# A nanobody on the helical face of a GTA-gp10 family protein

The surface this nanobody covers belongs to a GTA-gp10 family protein from Sphingomonadales. It is largely helical, mixes hydrophobic and charged side chains, and extends onto a stretch near the C-terminus. Every structure and every effect on binding described here comes from computation, not experiment.

Target sequence: MSDHPANAARGEHELKLGKTCYVLRPSYAAISAAEAKTGHSLMALLRLADASDLSLAHLGVVVAELIRAGAGKGDDLTAGVNAERIAELIFEEGMPHVMARVTICLLDAASGGRTATGEMKPVAEMAIS

Starting nanobody: QVQLVESGGGLVQAGGSLRLSCAASGIISSIGPAGWYRQAPGKERELVAGITSRNGATYYADSVKGRFTISRDNAKNTVYLQMNSLKPEDTAVYYCAALGSDGSDYVYWGQGTQVTVSS

Modelled complex:
């Protein structure tokens, strides 16, 4: 069980896979890794996830990177999760609700309202126009 | 130019209900995936609810599950947040954010609408 509750101010979301409740954190590091490993930009990942067109393999990669970024201090097991194992857990848990959670997490990441570590910026600094 | 406009906030007694609207205007032809956020005085902004564009799948923070419902009406280019069984701790400025479906690679934010729940 994760001892690190999700911090909504950092865009952190809970995602239960099997018996484990993981924290997803859309940091710059997580997004950059997901882009590199999938070959898709953040905006492409968001559009694919929203359309339920993101492959299970890529969903596993994206979720694994978000989980690694959300790992608490000293939680080496969570920080080292394997994307293929995560994809297996997603398959077992059910792709539709995981896809929806990822879509919202990626939207949050793309909002321009967060710093590289995932902290919220003041509203006046966000793109409103 | 403002691309999203929130409305429906106000003062309500605990236990009451409000319905917030987030409507696209200007150059946005439709709203893609969207979320509602809130920020209470002295607290950090938090994501409250989210909705996908295609299948309408939803996400809720634990603090609002069972009380709030996010929905969309694509014909009206509007996303809603129905807030029932309101509590004083729901008092906050509520903001919507959404990806435009008009070919832009941009997440837009509204200006916010105040919700105040009195005991």
């Amino acid at each position: 069980m994760s001892d690190h509750p999700a911090n909504a101010a950092r865009g952190e979301h809970e995602l239960k896979l099997g018996k484990t409740c993981y924290v997803l954190r859309p940091s710059y590091a997580a997004i950059s890794a997901a882009e590199a490993k999938t070959g898709h930009s953040l905006m492409a990942l968001l559009r694919l996830a929203d359309a339920s067109d993101l492959s299970l393999a890529h969903l596993g990669v994206v979720v694994a990177e978000l989980i690694r970024a959300g790992a608490g201090k000293g939680d080496d097991l969570t920080a080292g999760v394997n994307a293929e194992r995560i994809a297996e857990l997603i398959f077992e848990e059910g792709m539709p609700h995981v896809m929806a959670r990822v879509t919202i997490c990626l939207l949050d990441a793309a909002s321009g309202g967060r710093t590289a570590t995932g902290e919220m910026k003041p509203v006046a600094e966000m793109a409103i126009s | 130019q403002v691309q999203l406009v929130e409305s429906g906030g106000g003062l309500v007694q605990a236990g009451g209900s409000l319905r917030l609207s987030c409507a696209a205007s200007g150059i946005i032809s439709s709203i893609g995936p969207a979320g509602w956020y809130r920020q209470a005085p002295g607290k950090e902004r938090e994501l409250v609810a989210g909705i996908t564009s295609r299948n309408g799948a939803t996400y809720y923070a634990d603090s609002v599950k069972g009380r709030f419902t996010i929905s969309r009406d694509n014909a009206k280019n509007t996303v809603y947040l129905q807030m029932n069984s309101l509590k004083p701790e729901d008092t906050a400025v509520y903001y919507c954010a959404a990806l435009g479906s008009d070919g832009s690679d941009y997440v837009y934010w509204g200006q916010g609408t105040q919700v105040t729940v009195s005991s």

Numbering runs sequentially along each chain, without an antibody scheme. All replacements are in the nanobody, and each variant is built on and compared with the parent sequence, the best design up to that point.

## The CDRs across the helices

Given G50F in CDR2 and V107Y in CDR3, the model would expect weaker binding. G50 only grazes the target's I104, whereas F50 lies against its I104, L107 and D108. Y107 keeps the valine's partners, target L107, A110 and S111. Meanwhile the binder's T52 leaves target A100 and its Y95 leaves target V123, so the added bulk may disturb the fit elsewhere.

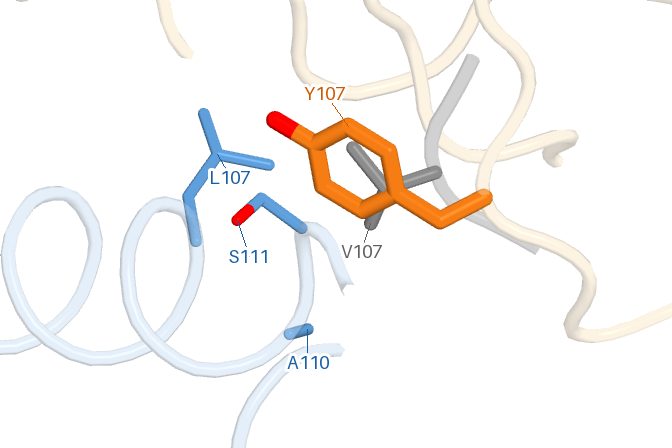
V107Y beside target L107, A110 and S111, with the old side chain gray, the new one orange and the target's residues blue. The close-ups each come from a single predicted structure, whose polar contacts are dashed; some don't hold up in repeat predictions, and the text doesn't count them.

It would seem that A34V in CDR1 and T52D in CDR2 leave predicted affinity about where it was. Either side chain at position 34 only brushes target I104 and L107. D52 gives up the threonine's packing on target A100 and T103, and the contacts do not explain why this is tolerated.

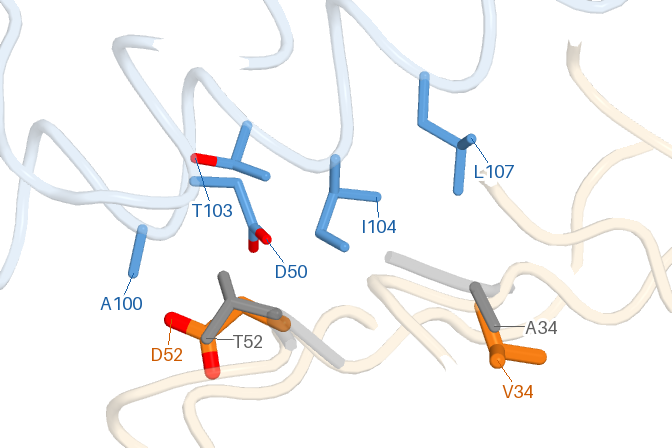
T52D and A34V near target D50, A100, T103, I104 and L107.

The D105K and Y108Q variant, altered in CDR3, looks in the model like neither a better nor a worse binder than the parent sequence. D105 rests on target M43 and forms a salt bridge with target R47, while lysine hardly reaches either. Q108 loses a faint touch on target S129. That salt bridge appears dispensable, perhaps helped by the binder's L99 picking up target M43.

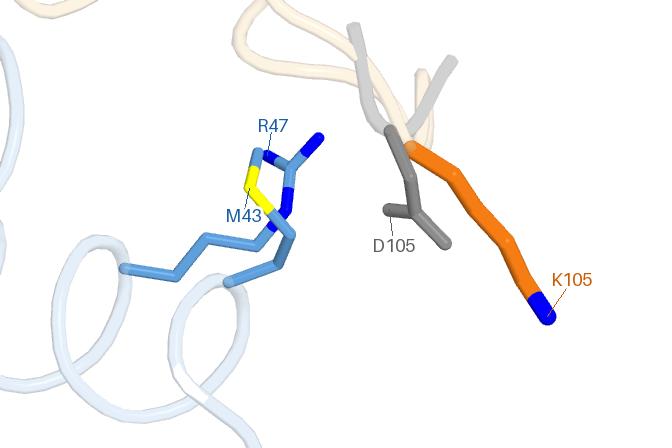
D105K with target M43 and R47.

## CDR1 and CDR2 around target D50 and I104

With G50Y and N55V, both in CDR2, the model expects much weaker binding. The original residues barely meet the target, at I104 and S52 respectively, and the variant cannot be placed with confidence. Both variants with an aromatic ring at binder position 50 fare poorly, which suggests limited room, although each carries a second replacement.

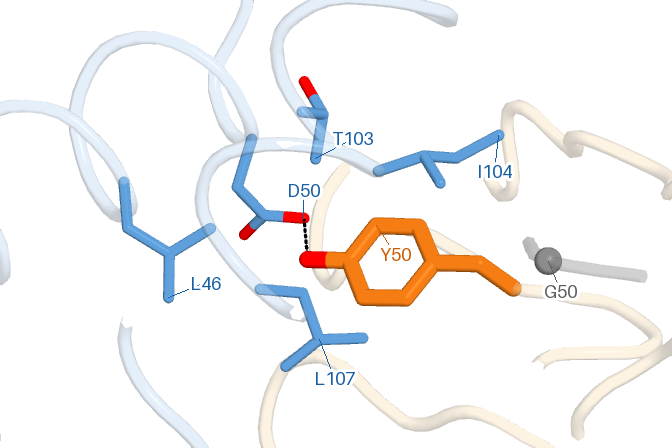
G50Y with target L46, D50, T103, I104 and L107.

Predicted affinity seems little changed by G32T and P33V in CDR1. T32 gains only a glancing contact with target D50. V33 keeps the proline's packing on target D50 and T103, adds L46 and L107, and hydrogen-bonds to D50 through its backbone. However, the nanobody shifts, and its framework residues Y95 and W109 part from target V123 and M126, possibly cancelling the gain.

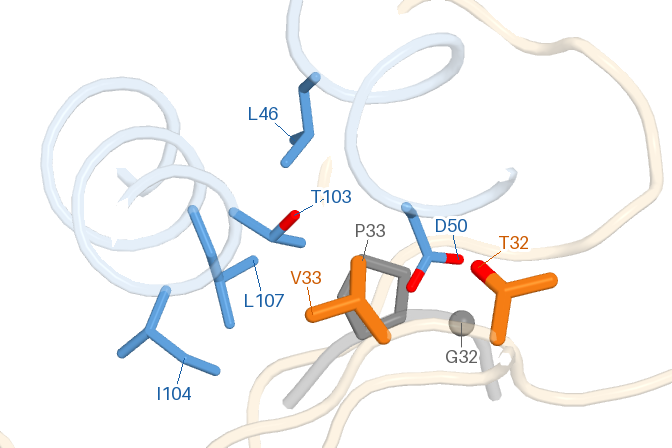
P33V and G32T beside target L46, D50, T103, I104 and L107.

The variant with I51T in CDR2 and D105L in CDR3 is predicted to be a worse binder than the parent sequence. Position 51 stays at the fringe of target I104, while L105 loses the hold on target M43 and R47. Because the D105K variant tolerates losing that salt bridge, another cause is plausible, such as T51 unsettling CDR2, where T52 slips off target A100.

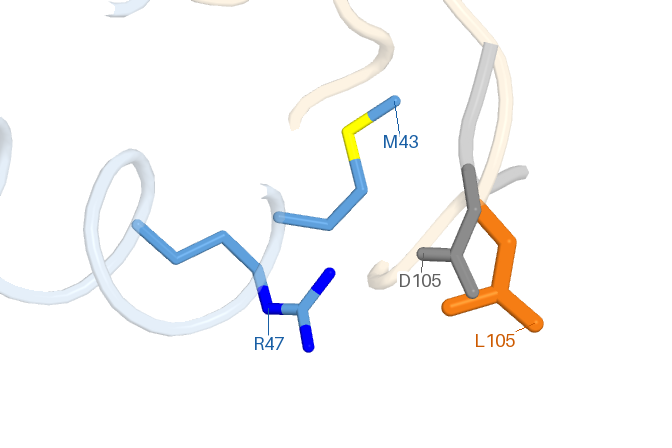
D105L with target M43 and R47.

Given P33A alone, the model would expect improved binding. Unlike proline, alanine has a backbone NH, and A33 hydrogen-bonds through its backbone to target D50, though it no longer packs on target T103. The binder's S53 and L99 also gain contacts with D50, while its D105 loses the salt bridge. Valine makes the backbone bond too, with no net benefit in its variant, so alanine's advantage may be that it offers the bond with little bulk. P33A is carried into the parent sequence.

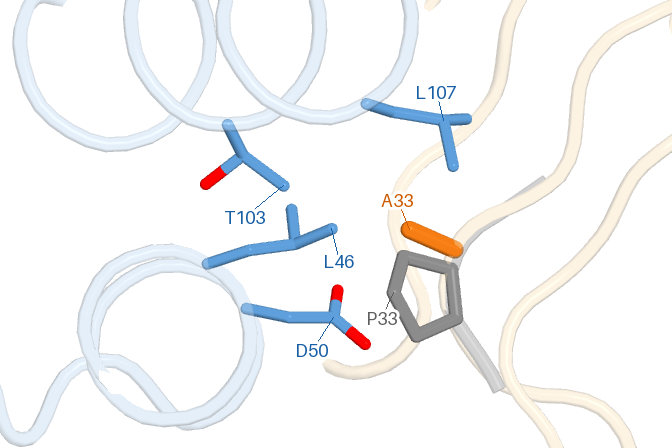
P33A beside target L46, D50, T103 and L107.

It would seem that T52S lowers predicted affinity. In this parent sequence, T52 packs against target A100, T103 and I104, and serine, one methyl group shorter, only skims the surface. Lost packing is a plausible cause, but the neutral T52D variant shows that it is not always costly.

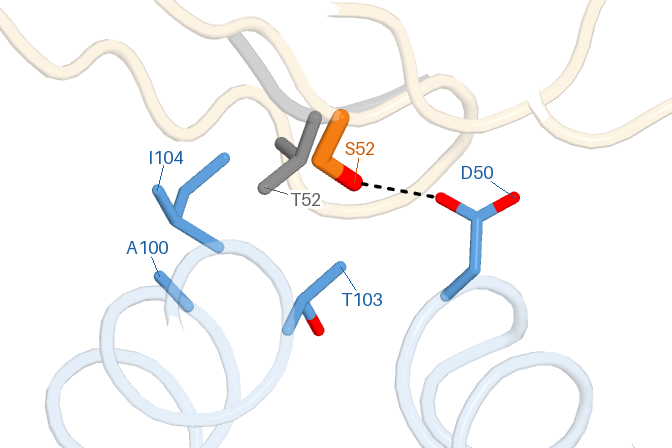
T52S with target D50, A100, T103 and I104.

The A34P and G35M variant, altered in CDR1, looks like a far worse binder in the model. Both original residues lightly touch target L107. P34 has no lasting contact, while M35 reaches target I104 and L107. The binder's S53 and L99 lose their recently gained contacts with target D50. Proline may distort the backbone next to A33, but this pair cannot separate the two effects.

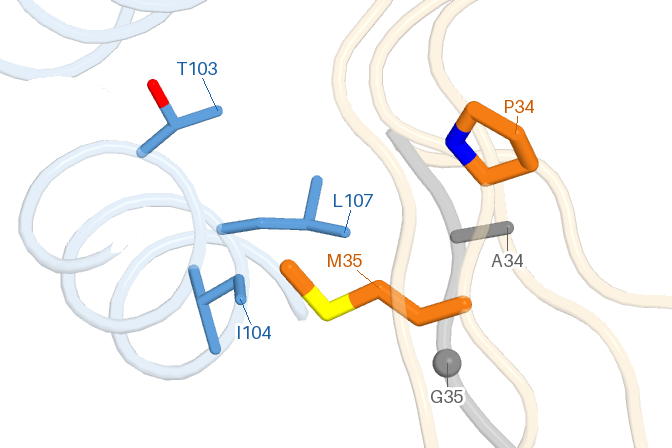
G35M and A34P near target T103, I104 and L107.

## CDR3 and position 35, from target R47 to L107

Given G103Y in CDR3, the model would expect diminished binding. Glycine sits at the edge of target R47, tyrosine finds no stable partner, and the binder's L99 loses target D50. The loop may need glycine's flexibility here.

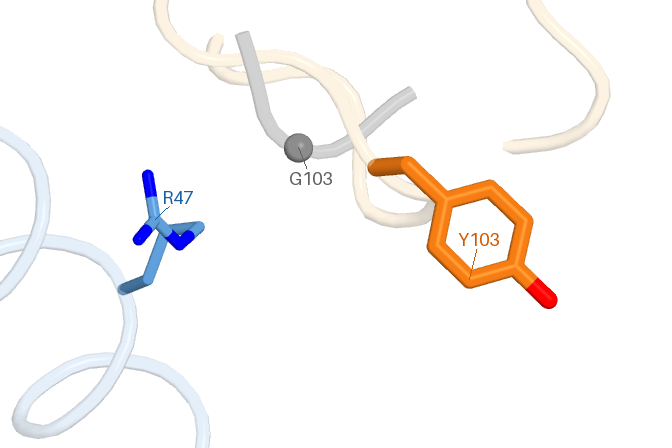
G103Y near target R47.

G35K in CDR1 with G100A in CDR3 appears to leave predicted affinity far lower. K35 reaches further than glycine, lying against target L107 and forming a salt bridge with target D108. But A100 in the binder lacks the glycine's backbone hydrogen bond to target R47, and L99 loses R47 too. The new charge pair may not repay the cost of burying a lysine or reshaping CDR3.

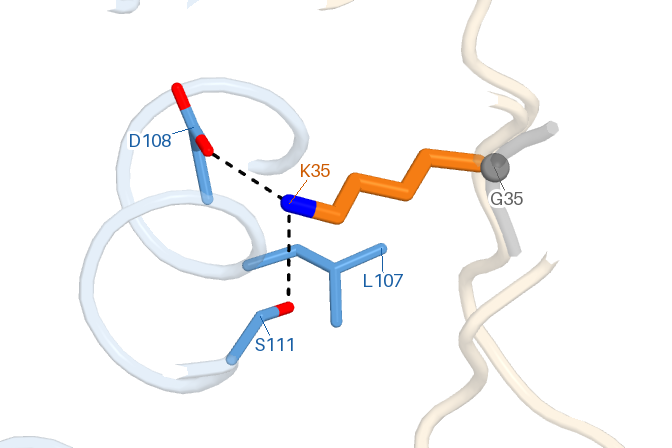
G35K with target L107, D108 and S111.

The G100N and S104F variant, with both replacements in CDR3, is modelled as a worse binder than the parent sequence. Both positions keep their backbone hydrogen bonds to target R47, and the larger side chains add no contact. The binder's L99 gains target L107 but leaves R47 and D50, which suggests a less favorable loop position.

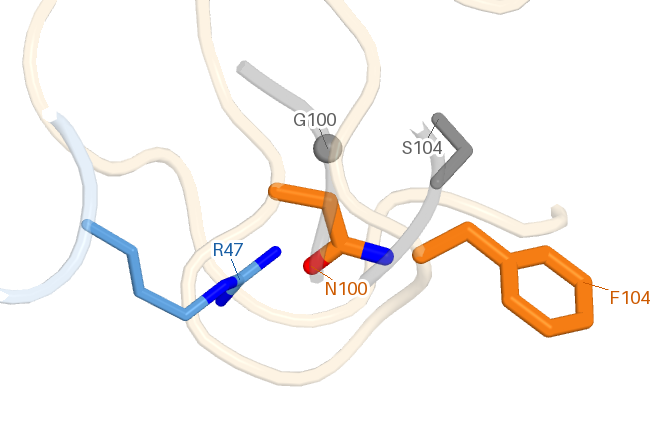
S104F and G100N near target R47.

With S104A and V107A in CDR3, the model expects weaker binding. A104 lacks the serine's backbone bond to target R47. A107 still meets target A110 and S111 but falls short of L107. Either loss could matter, and trimming valine plausibly leaves a hydrophobic gap.

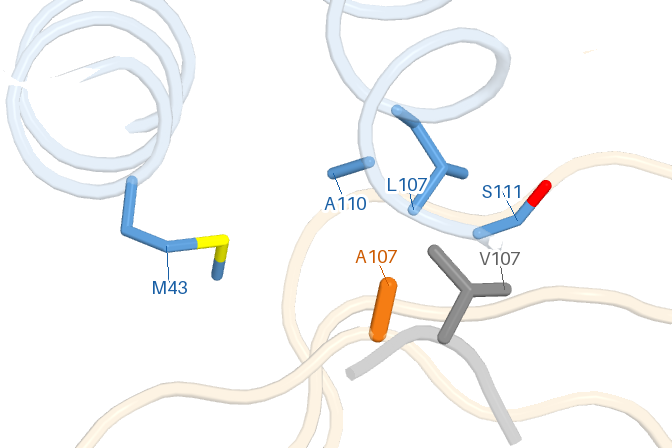
V107A with target M43, L107, A110 and S111.

It would seem that L99H in CDR3 leaves predicted affinity roughly where it was. Histidine keeps the leucine's packing on target L46 and D50 but not R47, and the binder's G100 loses its bond to R47. The site evidently accepts a polar ring, though the contacts do not show what offsets the losses.

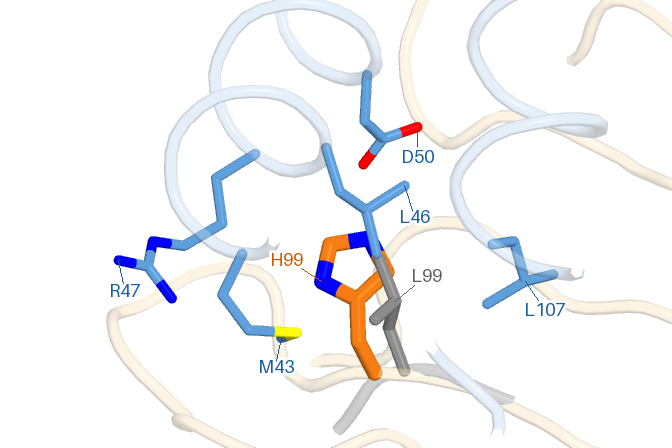
L99H among target M43, L46, R47, D50 and L107.

The G35M and L99Y variant looks, by prediction, like a better binder than the parent sequence. M35 packs on target L107 and D108, where glycine offers almost nothing. Y99 retains target L46, R47 and D50, adds M43 and hydrogen-bonds to D50, so its ring and hydroxyl seem to suit this partly hydrophobic, partly charged patch. Framework R45 also gains hydrogen bonds to the target backbone at G113 and K121. Neither replacement can take sole credit, but the result makes A34P the likelier culprit in the earlier M35 variant. Both join the parent sequence.

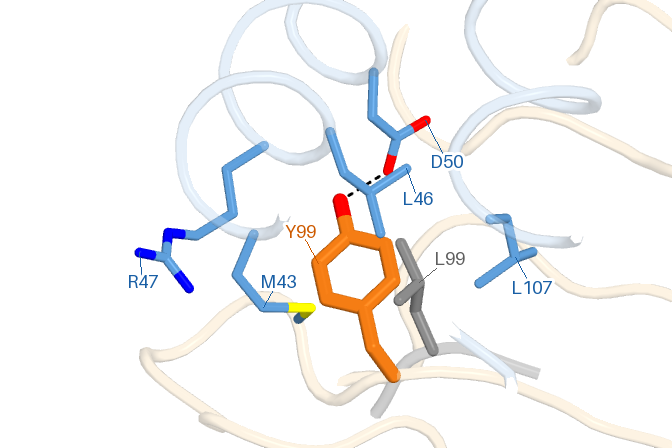
L99Y among target M43, L46, R47, D50 and L107.

## The CDR2 flank and the loops opposite target R47

Given R54Q and Y59V in CDR2, the model would expect stronger binding. Q54 rests on target A51 as arginine does. V59 keeps target R101 and I104 and trades H13 for A100. The smaller side chain may let the nanobody settle closer, since framework Q39 now bonds to the backbone of target V123 and framework E46 meets target A9. The binder's D62 also approaches the like-charged target E14, a possible cost. Both replacements are carried forward, their separate shares unknown.

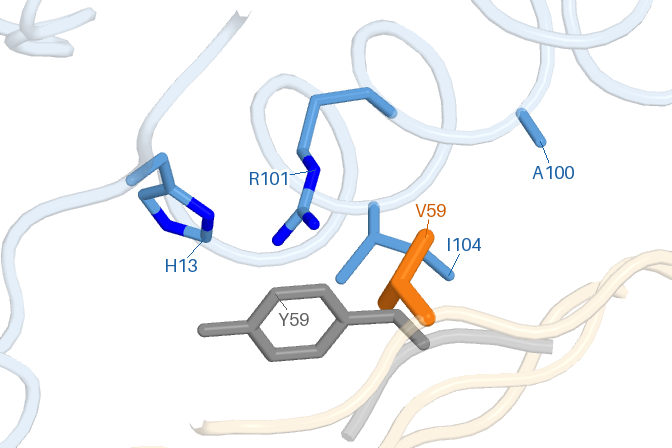
Y59V with target H13, A100, R101 and I104.

Predicted affinity seems about the same after S30R in CDR1 and S104K in CDR3. Position 30 has no persistent target contact before or after. K104 loses the serine's backbone bond to target R47, so that bond appears inessential and the new positive charges go unused.

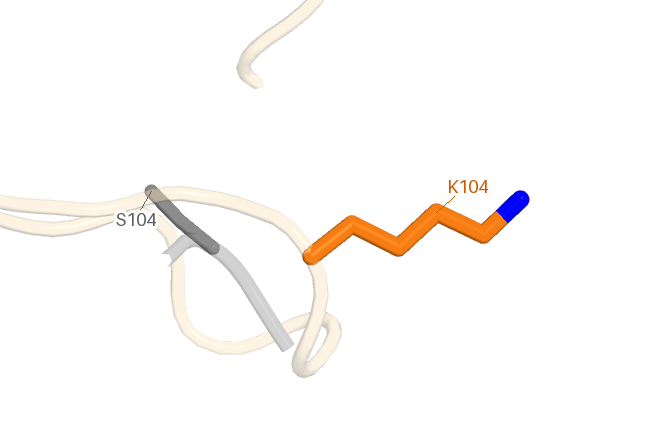
S104K, with no target residue close enough to be drawn.

The V59Y and Y99L variant, which restores two original residues, is predicted to bind less well than the parent sequence. Y59 regains target H13 but loses A100 and R101. L99 gives up target M43, R47 and the hydrogen bond to D50, and the framework contacts made by Q39 and E46 disappear. Since M35 and Q54 remain, at least one of V59 and Y99 contributes to the predicted gain.

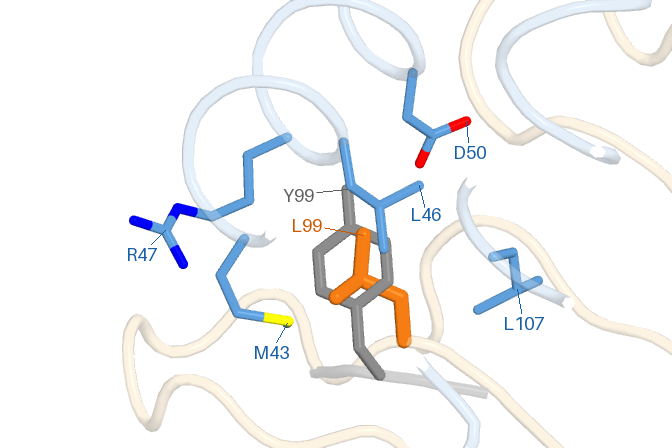
Y99L among target M43, L46, R47, D50 and L107.

## The whole interface

The best design carries P33A, G35M, R54Q, Y59V and L99Y. Its interface is modelled with confidence, and it is predicted to bind far better than the starting nanobody.

Final nanobody: QVQLVESGGGLVQAGGSLRLSCAASGIISSIGAAMWYRQAPGKERELVAGITSQNGATVYADSVKGRFTISRDNAKNTVYLQMNSLKPEDTAVYYCAAYGSDGSDYVYWGQGTQVTVSS

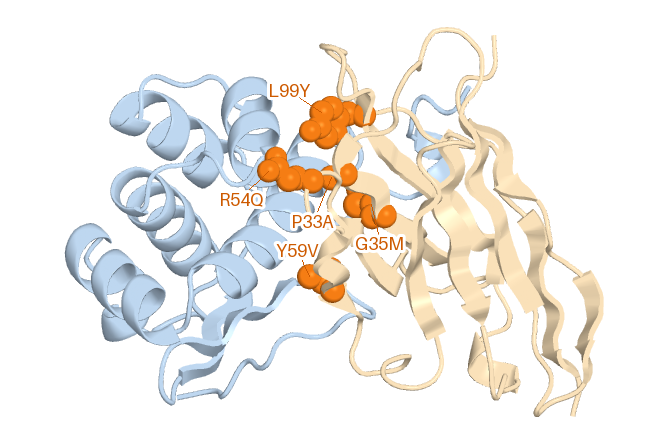
The final complex, with the target pale blue, the binder pale orange and the side chains that differ from the start as orange spheres.

The predictions favor a binder that surrounds target D50 with hydrogen bonds, using a small residue with a free backbone NH at position 33, serine at 53 and tyrosine at 99, whose ring also covers target M43, L46 and R47. Along the target helix from A100 to S111, they favor modest, mostly hydrophobic side chains: threonine at 52, valine at 59 and 107, and methionine at 35. Methionine 35, tyrosine 99 and valine 59 each have support only in combination with another replacement. The unchanged framework residues Y37, Q39, R45, Y95 and W109 hold target D108, S111 and the C-terminal stretch.

The predictions give little reason to pursue salt bridges or add positive charge. They argue against serine at binder position 52 and tyrosine at 103 and, less directly because these come from paired replacements, against aromatic rings at 50, proline at 34, lysine at 35 and replacing the glycine at 100.